A tyrosine on one of the target's strands, with an isoleucine nearby and acidic side chains around it, is the landmark of this site. The target is a DUF2513 domain-containing protein from Pseudomonas, possibly a single domain of it, and the binder is a helical minibinder of 79 residues. Nothing here is measured: every structure and every effect on binding is a prediction.

Target sequence: MKRNIEFAVRLLGFIERNDHEGIGLYREELRQLFENDPISEEVPEDQTWVVVDYHLRLLETAGFVAREADIDGKIGEDNFELTWAGHEYFENNAPSGPVGDLKVRFL

Starting binder: NAAREALRERLKEELKAAFKPEVERAKKEKLRMLIREAIAAGEPLDEEKRAELEHRKDRYIRVQFSRRIKAELEAAMNQ

In silico complex, binder last:
């Protein structure tokens, strides 16, 4: 499976946008956000979760997200929180959102 | 080993049971806070918004107590 930077950046953006309490998002929430996003049209429907899981693993190994296993070991309820490096990577690589968001937040 | 894992599993279930009353109180308190913030922001509290706040409350409390239980498990297992 080939790494897709746009998918990786979109997943970081889902966490940044939806983590209202600063605690991360579940794998199953990230899968759902990706499925409902127009970008998922680039992926066959039966491969969407595989693609999401692959990129979450890459983001974790790159140090851009911190993964926390579910206390009961439930798949899909493991948690992904942006690291400092993850925030920086998103801000530097999003097409227009991270830079705009940062400036708007300080206006 | 298997004995250590069995002990960990038993302690985890005991901690979940012990925290249950506090979890229920924390959920109510968190939901009140989220509702108060939404009202202060001028957001209408329609059915969709209330469902969103319920979801955010449940997710927040689940993560917070899972972390507390893990921390207490680590402390107990290292004695």
């Amino acid at each position: 499976m080939k790494r897709n930077i746009e998918f990786a950046v979109r997943l970081l953006g889902f966490i940044e946008r939806n983590d209202h309490e600063g605690i991360g998002l579940y794998r199953e929430e990230l899968r759902q956000l990706f499925e409902n996003d127009p970008i998922s049209e680039e992926v066959p429907e039966d491969q969407t979760w595989v693609v999401v899981d692959y990129h979450l693993r890459l983001l974790e190994t790159a140090g851009f997200v911190a993964r926390e296993a579910d206390i009961d070991g439930k798949i899909g309820e493991d948690n992904f929180e942006l690291t400092w490096a993850g925030h920086e990577y998103f801000e530097n690589n999003a097409p227009s959102g991270p830079v705009g968001d940062l400036k708007v937040r300080f206006l | 080993n298997a004995a250590r894992e069995a002990l960990r599993e038993r302690l985890k279930e005991e901690l979940k049971a012990a925290f249950k009353p506090e979890v229920e109180r924390a959920k109510k308190e968190k939901l009140r806070m989220l509702i108060r913030e939404a009202i202060a922001a001028g957001e209408p509290l329609d059915e969709e918004k209330r469902a969103e706040l319920e979801h955010r409350k449940d997710r927040y409390i689940r993560v917070q107590f899972s972390r507390r239980i893990k921390a207490e498990l680590e402390a107990a297992m290292n004695q």

Each round makes one substitution in the incumbent, the best binder so far, and is judged against it.

## Round 1: p.Arg56His

Applied to the starting design, p.Arg56His yields a looser predicted binder. Arg56, on the binder's second helix, rests against target His20 and forms a salt bridge with target Glu21. Histidine only leans on Glu21. Losing reach and charge probably outweighs a new bridge between binder Arg62 and target Asp72.

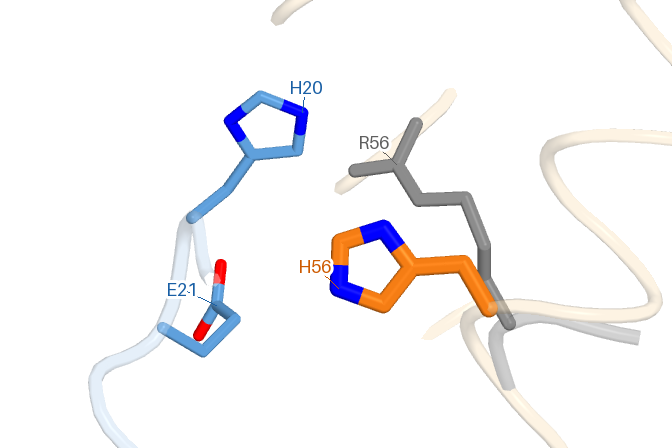
p.Arg56His beside target His20 and Glu21, with the old side chain gray, the new one orange and target residues blue. Each close-up shows one of several predicted models, with close polar atoms joined by dashes; the text goes by what most predictions agree on, which may be fewer bonds.

## Round 2: p.Arg62His

Following p.Arg62His, the target is predicted to be bound better than by the incumbent. On the second helix, arginine hydrogen-bonds to target Tyr26 and pairs with Asp70 and Glu77, but sits near the target's positive Lys74. Histidine lies against Tyr26 and hydrogen-bonds to Asp70. Relief from repulsion may repay the lost salt bridges. This variant becomes the incumbent.

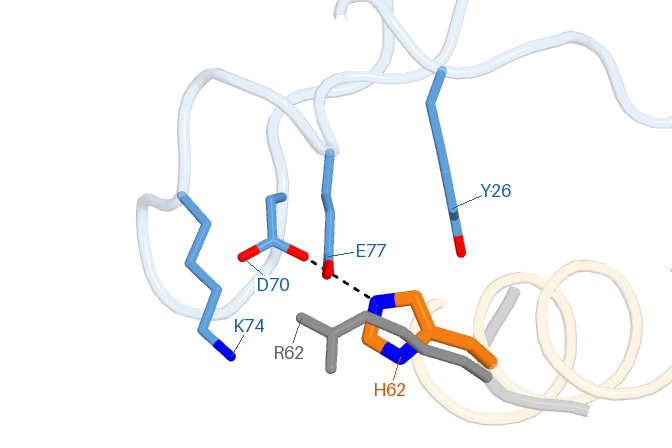
p.Arg62His among target Tyr26, Asp70, Lys74 and Glu77.

## Round 3: p.Lys12Leu

For the p.Lys12Leu variant, predicted affinity falls. From the first helix, lysine touches target Ile71, hydrogen-bonds to its backbone and forms a salt bridge with Asp72. Leucine keeps only the nonpolar contact, suggesting that this target loop needs the charged tip too.

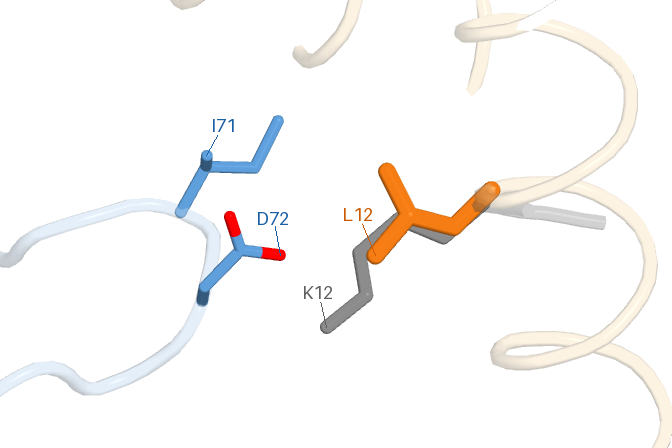
p.Lys12Leu beside target Ile71 and Asp72.

## Round 4: p.His55Met

With p.His55Met introduced, computed affinity drops. The second-helix histidine hydrogen-bonds to target Glu29 and sits against Val104. Methionine, with no donor to offer, merely grazes Glu29, which may explain the decline. Binder Arg59 also loses its hydrogen bond to the backbone of target Gly24.

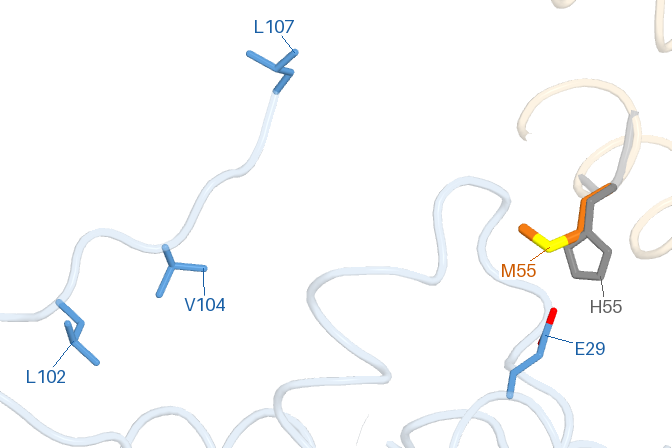
p.His55Met near target Glu29, Leu102, Val104 and Leu107.

## Round 5: p.Glu37Gln

The p.Glu37Gln variant seems, in the model, about as strong a binder as the incumbent. Neither side chain at this first-helix position makes lasting contact with the target, so removing the charge plausibly matters little. Glutamate stays.

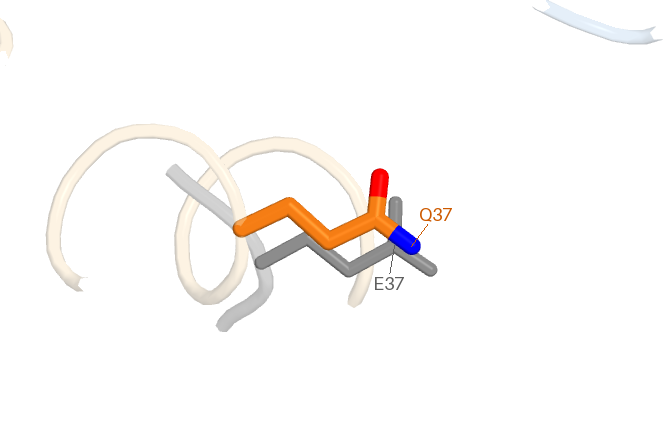
p.Glu37Gln, with no target residue close enough to draw.

## Round 6: p.Glu52Asp

Applied to the incumbent, p.Glu52Asp gives weaker predicted binding. Glutamate, on the second helix, only brushes target His20 and Val104, and the shorter aspartate makes no persistent contact. Such faint contacts do little to explain the loss.

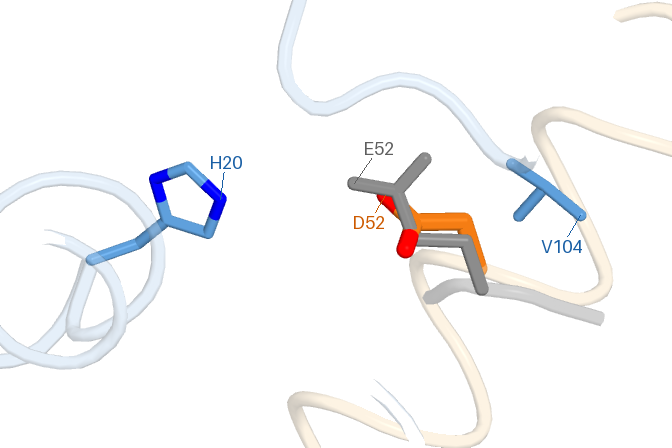
p.Glu52Asp near target His20 and Val104.

## Round 7: p.Lys30Arg

Following p.Lys30Arg, the target is expected to be bound less well. The first-helix lysine lies along target Glu21, whereas arginine forms a salt bridge with it. Binder Arg67 meanwhile stops packing against target Glu68. The cause is unclear, but an added salt bridge does not guarantee a better prediction.

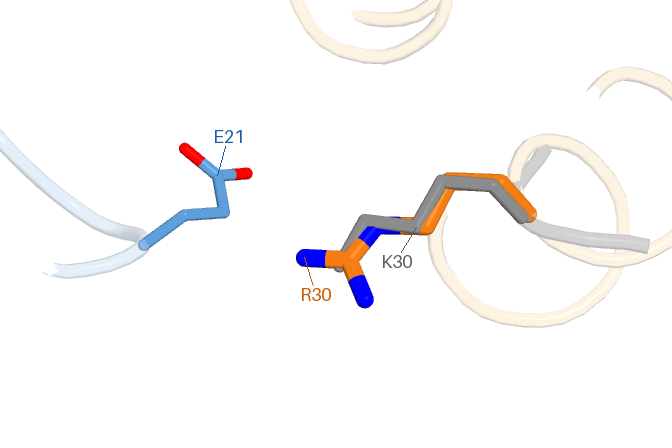
p.Lys30Arg beside target Glu21.

## Round 8: p.Lys70Phe

For the p.Lys70Phe variant, predicted affinity falls steeply. This second-helix lysine pairs with target Glu68, hydrogen-bonds to the backbone of Ala69 and rests on Ile71. Phenylalanine can make neither polar interaction and scarcely reaches Ile71. New contacts from binder Arg59 to target Ile23 and Asn79 apparently cannot compensate.

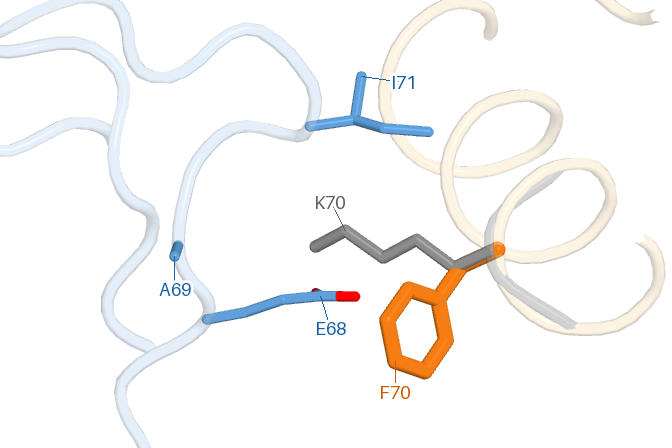
p.Lys70Phe beside target Glu68, Ala69 and Ile71.

## Round 9: p.Arg67Leu

With p.Arg67Leu introduced, modelled affinity drops sharply. Arginine reaches from the second helix to form salt bridges with Glu68 and Glu81 on the target's strands. Leucine still presses against Glu68 but leaves both carboxylates without this partner, the likely source of the loss.

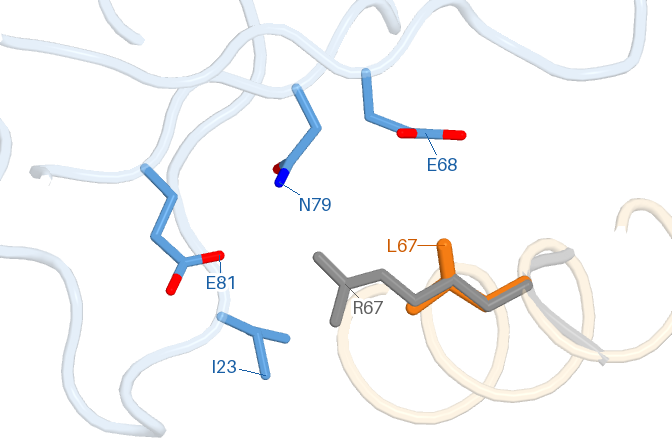
p.Arg67Leu among target Ile23, Glu68, Asn79 and Glu81.

## Round 10: p.Arg59Gly

The p.Arg59Gly variant appears, by prediction, a far weaker binder. Arginine, on the second helix, hydrogen-bonds to the backbone of target Gly24, lies against Tyr26 and Glu29, and forms a salt bridge with the latter. With glycine the complex cannot be modelled reliably, so its contacts are unknown. Glycine removes the whole side chain and tends to destabilize helices, and either could contribute.

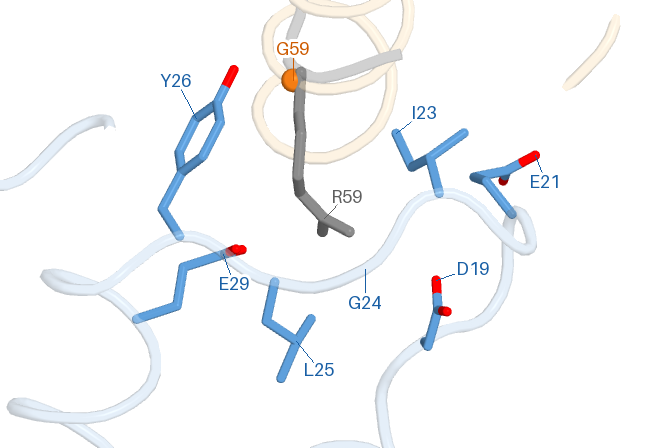
p.Arg59Gly near target Ile23, Gly24, Tyr26 and Glu29.

## Round 11: p.Arg59Lys

Applied to the incumbent, p.Arg59Lys yields a tighter predicted binder. Lysine preserves arginine's bond to the target's Gly24 backbone, its salt bridge with Glu29 and its packing, and also touches Ile23. That extra contact comes and goes between models, so the gain is hard to assign; perhaps the smaller charged tip fits better. Lys59 joins His62 in the incumbent.

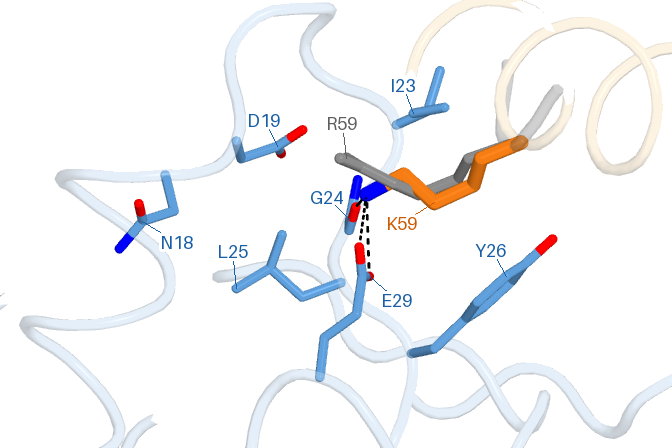
p.Arg59Lys near target Ile23, Gly24, Tyr26 and Glu29.

## Round 12: p.Val63Ala

Following p.Val63Ala, the target is predicted to be bound far worse. Valine's branched side chain, on the second helix, nestles against target Ile23 and Tyr26, while alanine hardly reaches Ile23. The smaller residue probably leaves a gap over this hydrophobic patch. Binder Arg67 also loses its packing against target Glu68.

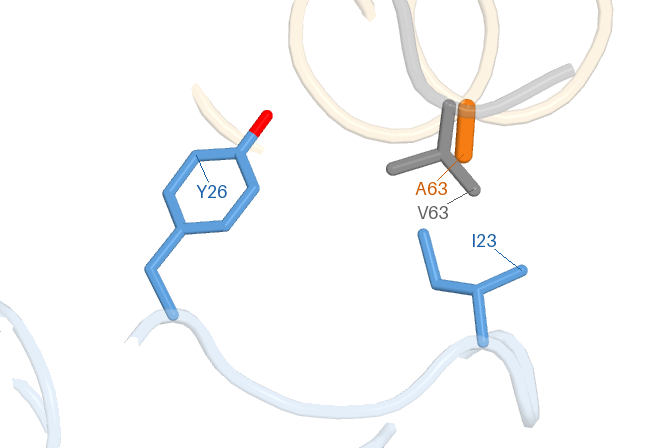
p.Val63Ala beside target Ile23 and Tyr26.

## Round 13: p.Glu47Lys

For the p.Glu47Lys variant, predicted affinity stays about level. Neither residue at this second-helix position engages the target consistently, which may be why even a charge reversal passes unnoticed. The incumbent stands.

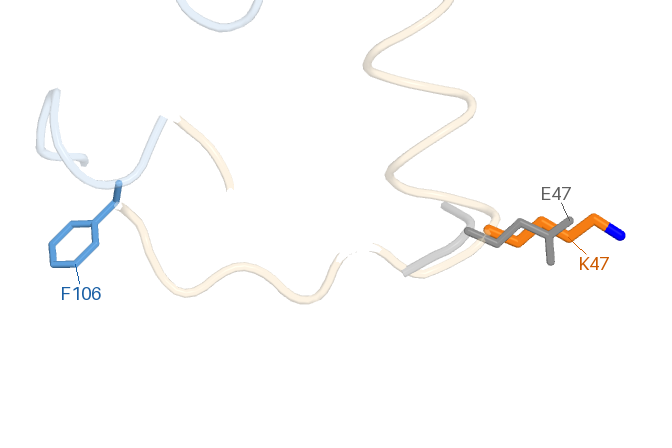
p.Glu47Lys with target Phe106.

## Round 14: p.Glu47Asp

With p.Glu47Asp introduced, computed affinity holds roughly steady. Aspartate, like glutamate, finds no stable partner on the target. The position seems indifferent to both length and charge, and glutamate remains.

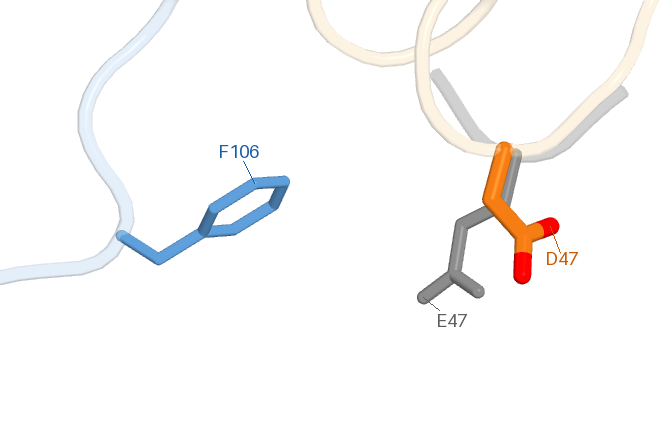
p.Glu47Asp with target Phe106.

## Round 15: p.Ser66Ala

The p.Ser66Ala variant looks much like the incumbent in predicted strength. Serine and alanine both sit against target Ile71 from the second helix, so the hydroxyl appears dispensable. With nothing gained, serine is kept.

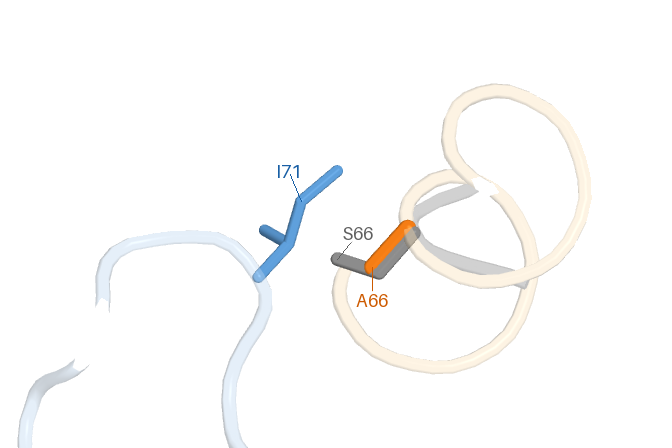
p.Ser66Ala beside target Ile71.

## Round 16: p.His55Tyr

Applied to the incumbent, p.His55Tyr gives stronger predicted binding. Tyrosine keeps histidine's hydrogen bond to target Glu29 and its contact with Val104, and adds packing against Glu29 and Leu107. Unlike methionine, it offers a donor on a broad ring, which plausibly suits this partly acidic, partly hydrophobic surface. Elsewhere, binder Glu48 gains a salt bridge with target Arg105, while binder His62 loses its bond to target Asp70. Tyr55 is carried forward.

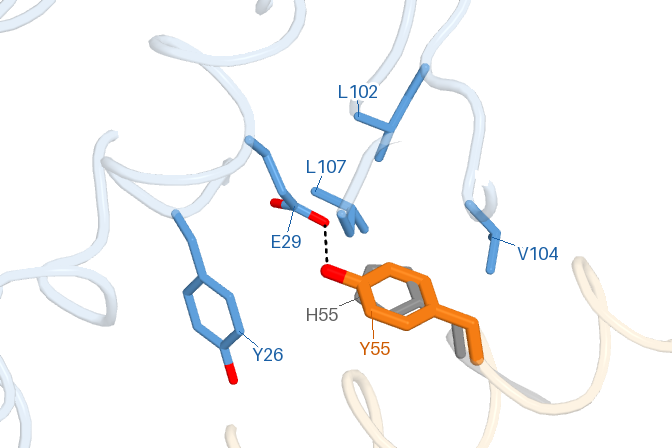
p.His55Tyr among target Tyr26, Glu29, Leu102, Val104 and Leu107.

## Round 17: p.Arg67His

Following p.Arg67His, the target is expected to be bound worse than by the incumbent. Besides bridging target Glu68 and Glu81, arginine here hydrogen-bonds to the backbone of Ile23. Histidine manages only a hydrogen bond to Glu68. That polar link may explain why the penalty is milder than leucine's, though the incumbents differ.

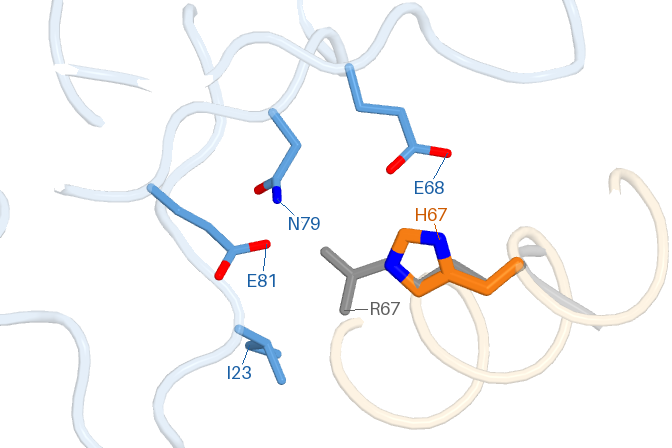
p.Arg67His among target Ile23, Glu68, Asn79 and Glu81.

## Round 18: p.Lys59Gln

For the p.Lys59Gln variant, predicted affinity falls a long way. Glutamine touches target Ile23 and Tyr26, but replaces lysine's salt bridge to Glu29 with a hydrogen bond and loses the bond to the Gly24 backbone. Other contacts shift too, including loss of the bridge from binder Glu48 to target Arg105. Taken with arginine and glycine, this suggests that position 59 needs a long, positive side chain.

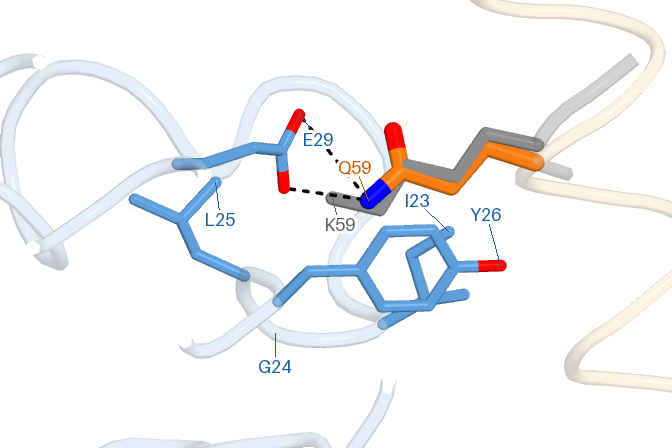
p.Lys59Gln beside target Ile23, Gly24, Leu25, Tyr26 and Glu29.

The best design combines p.Arg62His, p.Arg59Lys and p.His55Tyr. It is predicted to bind far better than the starting design, with a confidently modelled interface.

Final binder: NAAREALRERLKEELKAAFKPEVERAKKEKLRMLIREAIAAGEPLDEEKRAELEYRKDKYIHVQFSRRIKAELEAAMNQ

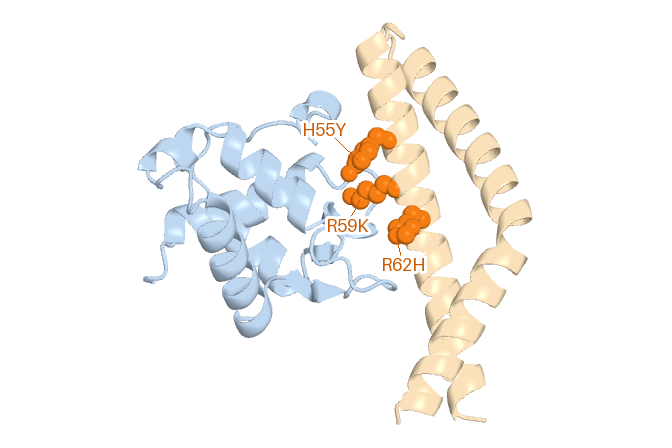
The whole final complex, with the target pale blue, the binder pale orange and side chains that differ from the start as orange spheres.

Against this target, the predictions favor long, positive side chains facing its carboxylates. On the binder's second helix, these are Lys59 for target Glu29, Arg67 for Glu68 and Glu81, Lys70 for Glu68, and Arg56 for Glu21. From the first helix, Lys12 serves target Asp72. Lys12, Lys59, Arg67 and Lys70 also hydrogen-bond to the target's backbone. Lysine is preferred to arginine at binder positions 30 and 59.

The models also favor valine's hydrophobic bulk at binder position 63, over target Ile23 and Tyr26, and a hydrogen-bonding aromatic ring at 55, tyrosine being the best tried. Histidine is preferred at 62, although it retains no steady target contact in the final model, and glutamate beats aspartate at 52. Binder positions 37, 47 and 66 tolerate the substitutions tried. The predictions argue against neutralizing the salt-bridging residues at 12, 56, 59, 67 and 70, shrinking Val63, removing the donor at 55, or placing arginine at 62, close to target Lys74.